Substitutions in a minibinder against the translation repressor RelE

An arginine on a helix of RelE, a translation repressor from Alphaproteobacteria, stood out in the binding site: the starting minibinder met it with a leucine, an aspartate and a glutamate. Every structure and binding outcome here came from prediction, and nothing was measured.

Target sequence, possibly a single domain of the protein: MNKPFWKVVFTTKSEKTFFKLEVKVQKQIQGYLRTKIATSMNPRRLGKPLSGKLSGFWRYRVGDYRLICSIQDDELIVLMVTIGHRKDIYH

Starting binder, 79 residues: EKEYVLFDLDSPEDKKLYRLVKEVYRENGNRTELDLEELKARAKEASYISDEIKEAFIEEVSSFADKNGNVYFLLFPDQ

That arginine was target R34. Its helix also presented V23, Q26, K27, Q30 and L33, and the site extended over helical E15, F18 and F19 to a strand running from K7 to F10. The binder engaged this surface mostly through loops near its two ends. Each variant was built on and compared with the best design so far, called the reference. All substitutions were in the binder.

Variant 1. Honestly, the L6Y mutant looked like a big step backward in predicted binding. Binder L6, in the N-terminal loop, had packed against target V8, Q30, L33 and R34 and made a backbone hydrogen bond to R34, bridging the target's strand and helix. With tyrosine, the binder could not be placed with confidence. A large ring with a polar tip was probably a poor fit for the space leucine had filled.

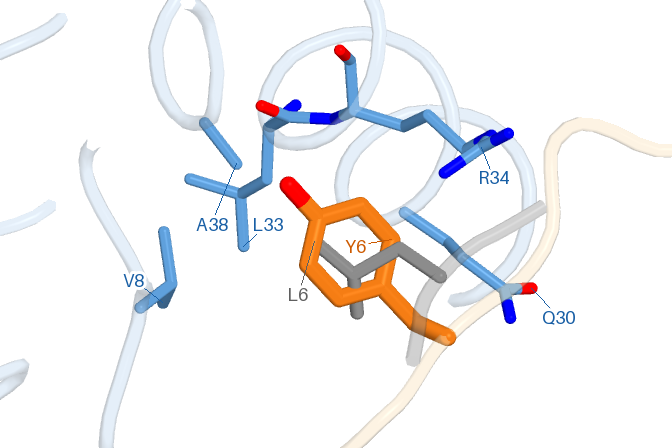
L6Y beside target V8, Q30, L33 and R34, with the old side chain gray, the new one orange and target residues blue. Throughout, dashed lines are the polar contacts of just the one model drawn; only those that persist from model to model count as bonds in the text.

Variant 2. In the L6I variant, predicted recognition of the target was far poorer than in the reference. No reliable complex emerged, although isoleucine matches leucine in size and hydrophobicity. It branches closer to the backbone, however, which suggested that the space among target V8, Q30, L33 and R34 selected for shape as well as nonpolar character.

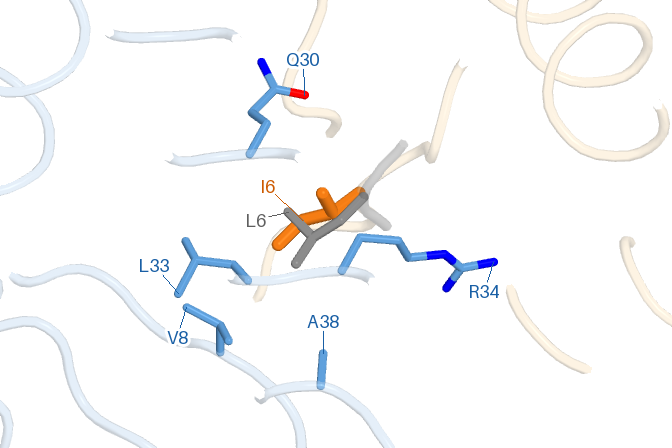
L6I with target V8, Q30, L33, R34 and A38.

Variant 3. Predicted consequence of L74T with F76D: greatly weakened binding. In the binder's C-terminal loop, L74 had rested on target F10, F18, F19 and Q30, with a backbone hydrogen bond to Q30, while F76 had covered target V23, Q26 and K27. The variant had no dependable docking position. Smaller, polar side chains plausibly left these largely nonpolar surfaces poorly covered, but the loss could not be assigned to either substitution alone.

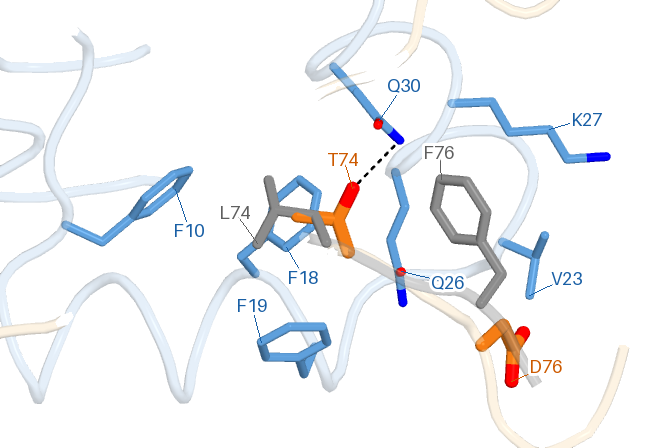
L74T and F76D with target F10, F18, F19, V23, Q26, K27 and Q30.

Variant 4. Note on L6R: predicted binding went down sharply. The leucine's packing gave way to an uncertain placement of the whole binder. Arginine would have brought a long, positively charged side chain next to nonpolar target V8 and L33 and the like-charged R34. As with tyrosine and isoleucine, a mismatch with this leucine-shaped space seemed likely.

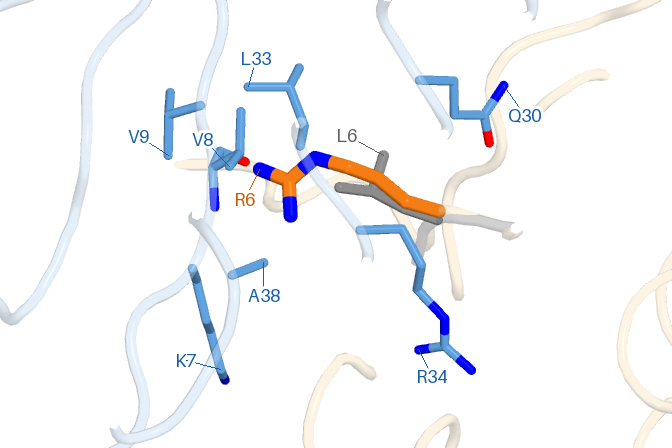
L6R, overlaid on the earlier design's pose, with target V8, Q30, L33 and R34.

Variant 5. The K2R variant was predicted to bind about as well as the reference. Binder K2, near the chain's start, had only grazed target V8, V9, F10 and E15. Arginine formed a salt bridge with E15 and a backbone-to-backbone hydrogen bond with F10. These sensible additions brought no clear gain, perhaps because pairing at an exposed edge competes with water. The starting design remained the reference.

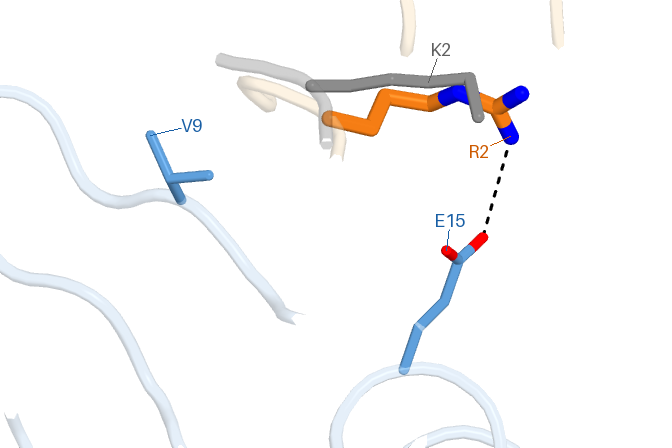
K2R with target V9 and E15.

Variant 6. Computed for E3A: much tighter binding to the target. Binder E3, in the loop running along the target's strand, had formed a salt bridge with target K7, whereas alanine simply packed against that lysine. The salt bridge was evidently dispensable. A small side chain may have let the loop settle against the strand more easily, though the contacts did not establish this. E3A was carried forward in the new reference.

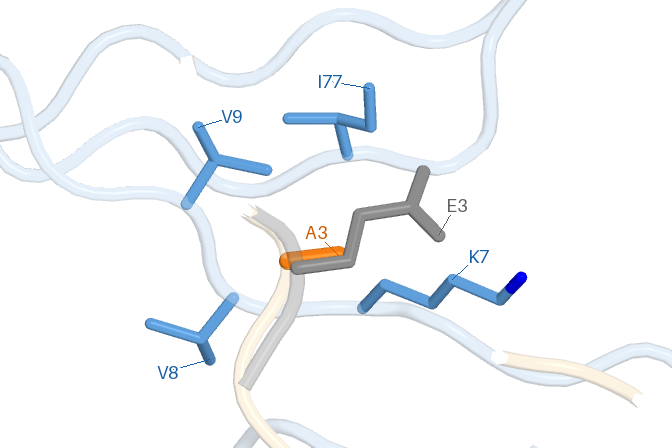
E3A with target K7, V8 and V9.

Variant 7. Honestly, the L74V mutant looked like a wash in predicted binding. Valine kept the packing on target F18, F19 and Q30, but lost leucine's reach to F10 and the backbone hydrogen bond to Q30. Elsewhere, binder E1 picked up target L79, and binder K2 gained a backbone pairing with target F10 and packing on E15. Binder A3 and D8 lost their packing on target K7 and R34, respectively. The gains and losses may have cancelled, with a smaller hydrophobic residue sufficing on the aromatic patch. L74 stayed.

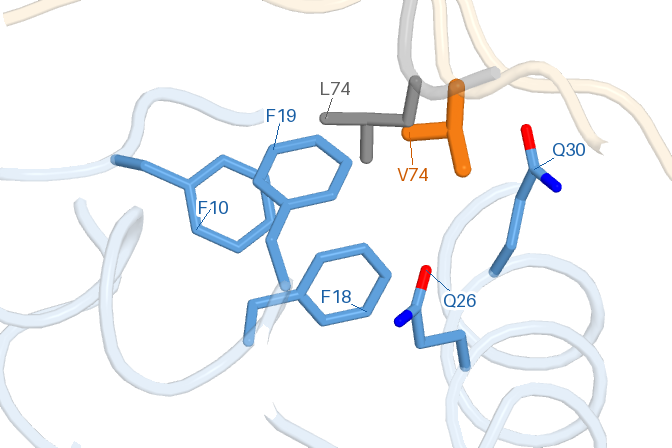
L74V with target F10, F18, F19 and Q30.

Variant 8. In the variant combining E1G and F76L, predicted recognition of the target was improved over the reference. The binder's first residue only skimmed target V9 and F10, whether glutamate or glycine. Leucine at binder position 76 kept the packing on target Q26 and K27 but no longer reached V23. Meanwhile, binder K2 gained a backbone-to-backbone hydrogen bond with target F10 and a salt bridge with E15, and binder A3 lost its packing on target K7. Similar contacts at position 2 had appeared before without benefit, so they were an incomplete explanation. Neither substitution could be credited separately, and both entered the reference.

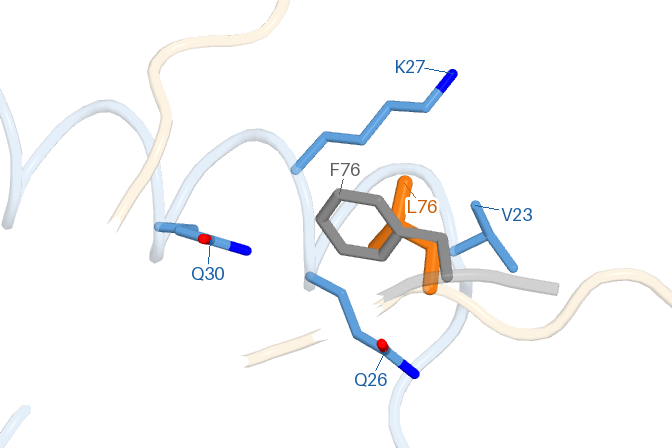
F76L with target V23, Q26, K27 and Q30.

Variant 9. Predicted consequence of L75P: severely weakened binding. Binder L75, between the C-terminal loop's packing residues, had only brushed target F19, and proline only brushed Q30. The larger changes lay elsewhere. Binder Y4 and L76 gained packing on target F19, but binder L6 lost its packing on target Q30, binder L9 left target K27, and the salt bridge from binder E60 to target R34 disappeared. Proline restricts the backbone and lacks an amide hydrogen, so it may have reshaped the loop and shifted the binder on the helix.

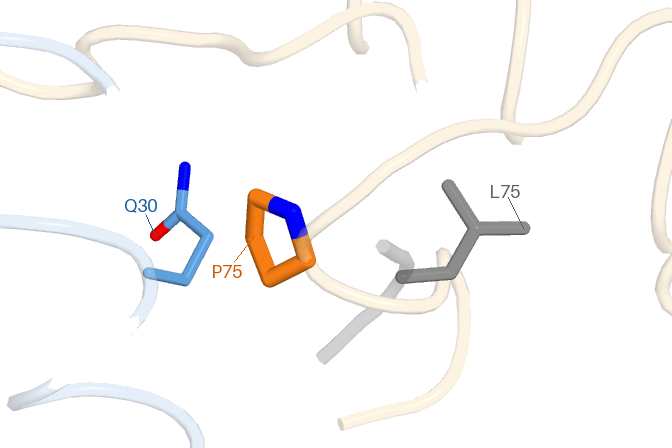
L75P near target Q30, with the old binder overlaid on the new pose.

Variant 10. Note on A3L: predicted binding went down steeply. In the reference, binder A3 made only slight contact with target K7, V8 and V9. Leucine packed on K7 and V9, but the backbone hydrogen bond between binder L6 and target R34 was lost. The extra bulk may have pushed the loop out of position. That reading also fitted alanine's advantage over the longer glutamate.

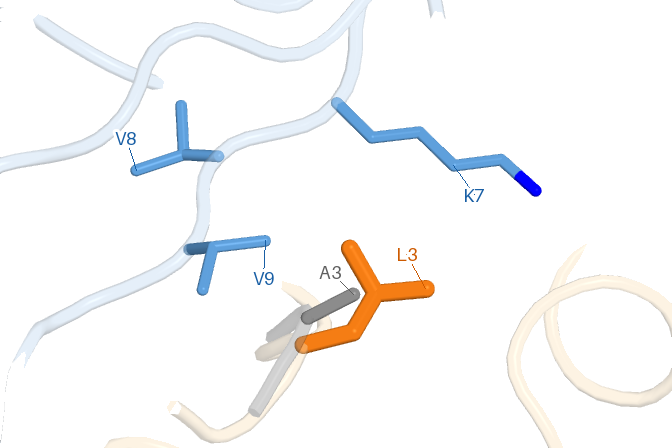
A3L with target K7, V8 and V9.

Variant 11. The Y4D variant was predicted to be a far weaker binder than the reference. Binder Y4, in the N-terminal loop, had paired its backbone with target V8, packed on F10 and E15, and hydrogen-bonded to E15. With aspartate, no trustworthy arrangement was found. The substitution removed an aromatic surface and put a negative charge near the acidic E15, and either change could have hurt.

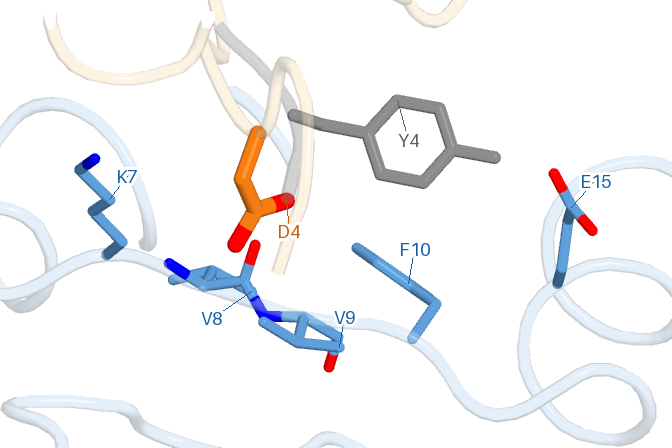
Y4D, overlaid on the earlier design's pose, with target V8, F10 and E15.

Variant 12. Computed for F7Q: much weaker binding to the target. Binder F7, next to L6 in the loop, had made a backbone hydrogen bond to target Q30, and the variant could not be docked convincingly. Glutamine could in principle keep such a bond, so that contact did not explain the loss. The phenylalanine ring may have helped hold the loop in shape.

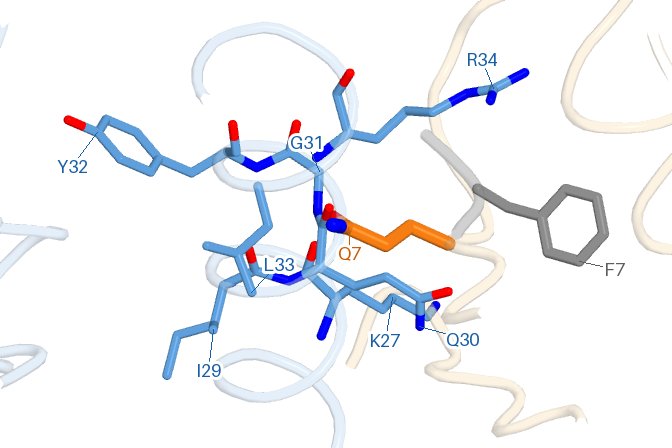
F7Q, overlaid on the earlier design's pose, with target K27, Q30, G31 and R34.

Variant 13. Honestly, the L76Y mutant looked like an even trade in predicted binding. Tyrosine kept leucine's packing on target Q26 and K27, extended it to V23 and added a hydrogen bond to Q30. This stretch of helix appeared to accept either an aliphatic or an aromatic cover, without rewarding the extra reach. L76 was retained.

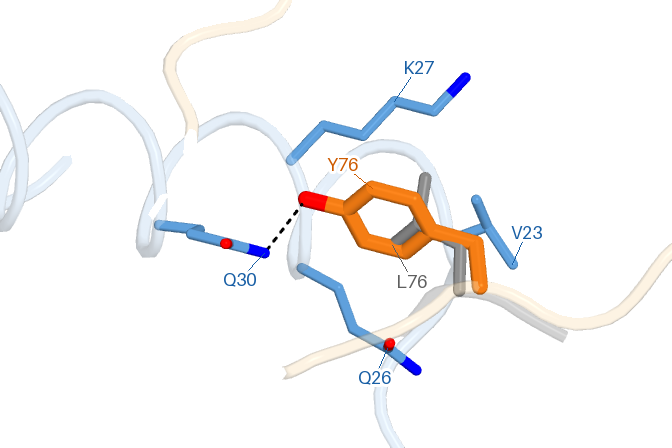
L76Y with target V23, Q26, K27 and Q30.

Variant 14. In the F64H variant, predicted recognition of the target was better than in the reference. Position 64, in the binder's third helix, packed on target K7 both before and after, so the contacts did not account for the gain. A smaller, more polar ring may have better suited the surroundings of a charged lysine. F64H joined the reference.

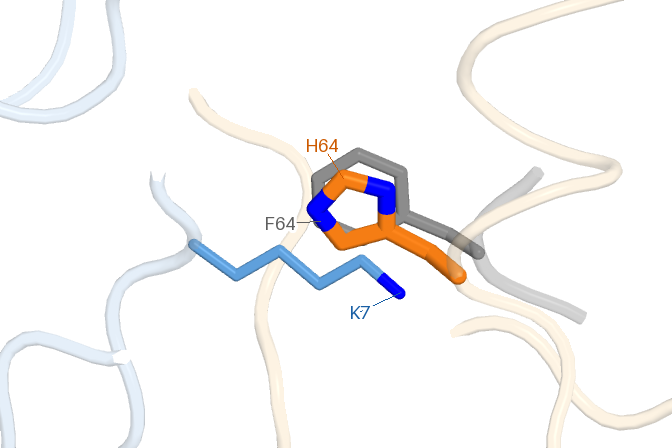
F64H with target K7.

Variant 15. Predicted consequence of E33L: weakened binding. Position 33, in the binder's first strand, had no consistent contact with the target as either glutamate or leucine. Any effect was presumably indirect, through the binder's fold or overall charge. The glutamate was kept.

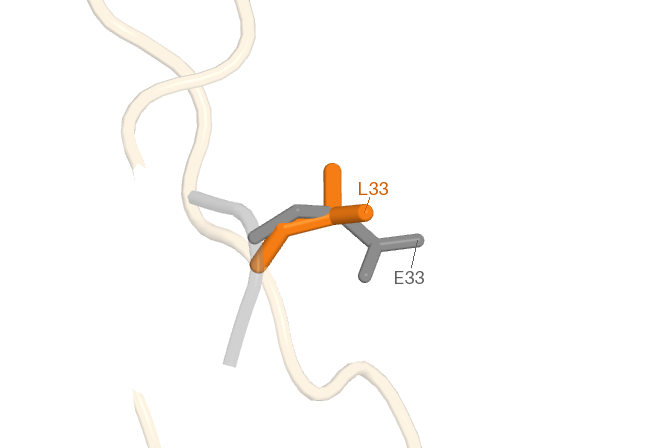
E33L, with no target residue close enough to be drawn.

Variant 16. Note on A3G with F7T: predicted binding went down drastically. Binder A3 had lightly touched target V8 and V9, and binder F7 had made its backbone hydrogen bond to target Q30. The variant's position on the target was unresolved. Glycine may have loosened the loop, and threonine removed the same ring as F7Q had, but their separate effects were unknown.

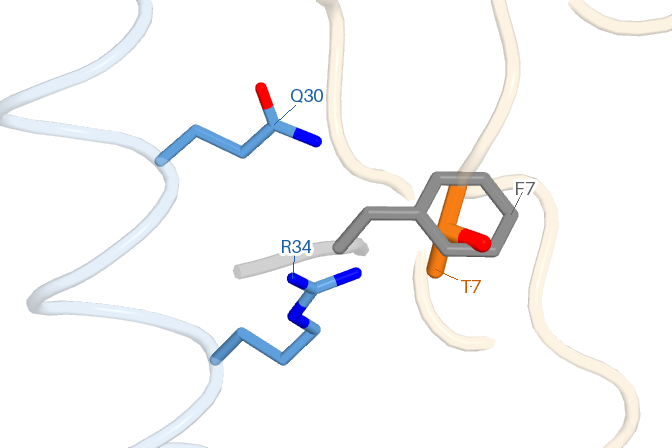
F7T with target Q30 and R34.

Variant 17. The S11D variant was predicted to be essentially no different from the reference in binding. Neither serine nor aspartate at this binder loop position touched the target consistently, which probably explained why the added charge mattered little. S11 stayed.

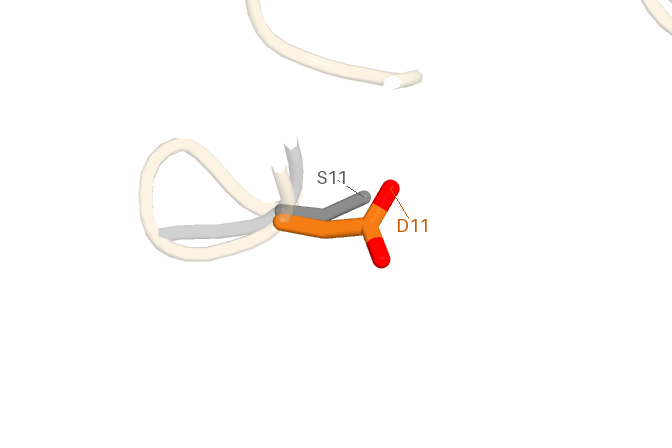
S11D, with no target residue close enough to be drawn.

The best design overall was variant 14, carrying E1G, E3A, F64H and F76L. Its modelled interface was confident, and its predicted binding was far better than that of the starting design.

Final binder: GKAYVLFDLDSPEDKKLYRLVKEVYRENGNRTELDLEELKARAKEASYISDEIKEAFIEEVSSHADKNGNVYFLLLPDQ

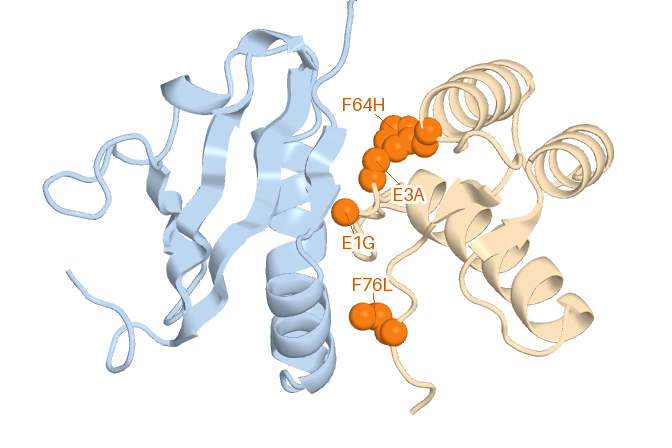
The final complex, with the target pale blue, the binder pale orange and side chains that differ from the start shown as orange spheres.

The predictions favored a binder whose N-terminal loop fitted closely across the target's strand and helix. They favored leucine at position 6, among target V8, Q30, L33 and R34; tyrosine at 4, against target F10 and E15; and phenylalanine at 7. Position 3 did best with a small alanine, and position 64 with histidine against target K7. Hydrophobic side chains suited the C-terminal loop: leucine or valine at 74 on target F18 and F19, and leucine or tyrosine at 76 on target Q26 and K27. The final model also kept salt bridges from binder D14 and E60 to target R34, though neither position was varied, and from binder K2 to target E15.

The predictions argued against reshaping or charging position 6, adding bulk at 3, losing the aromatic rings at 4 or 7, placing proline at 75 or leucine at 33, and making 74 and 76 polar together. Extra contacts alone did not reliably improve predicted binding, and changes that disturbed the binder's hold on target Q30 and R34 were best treated with caution.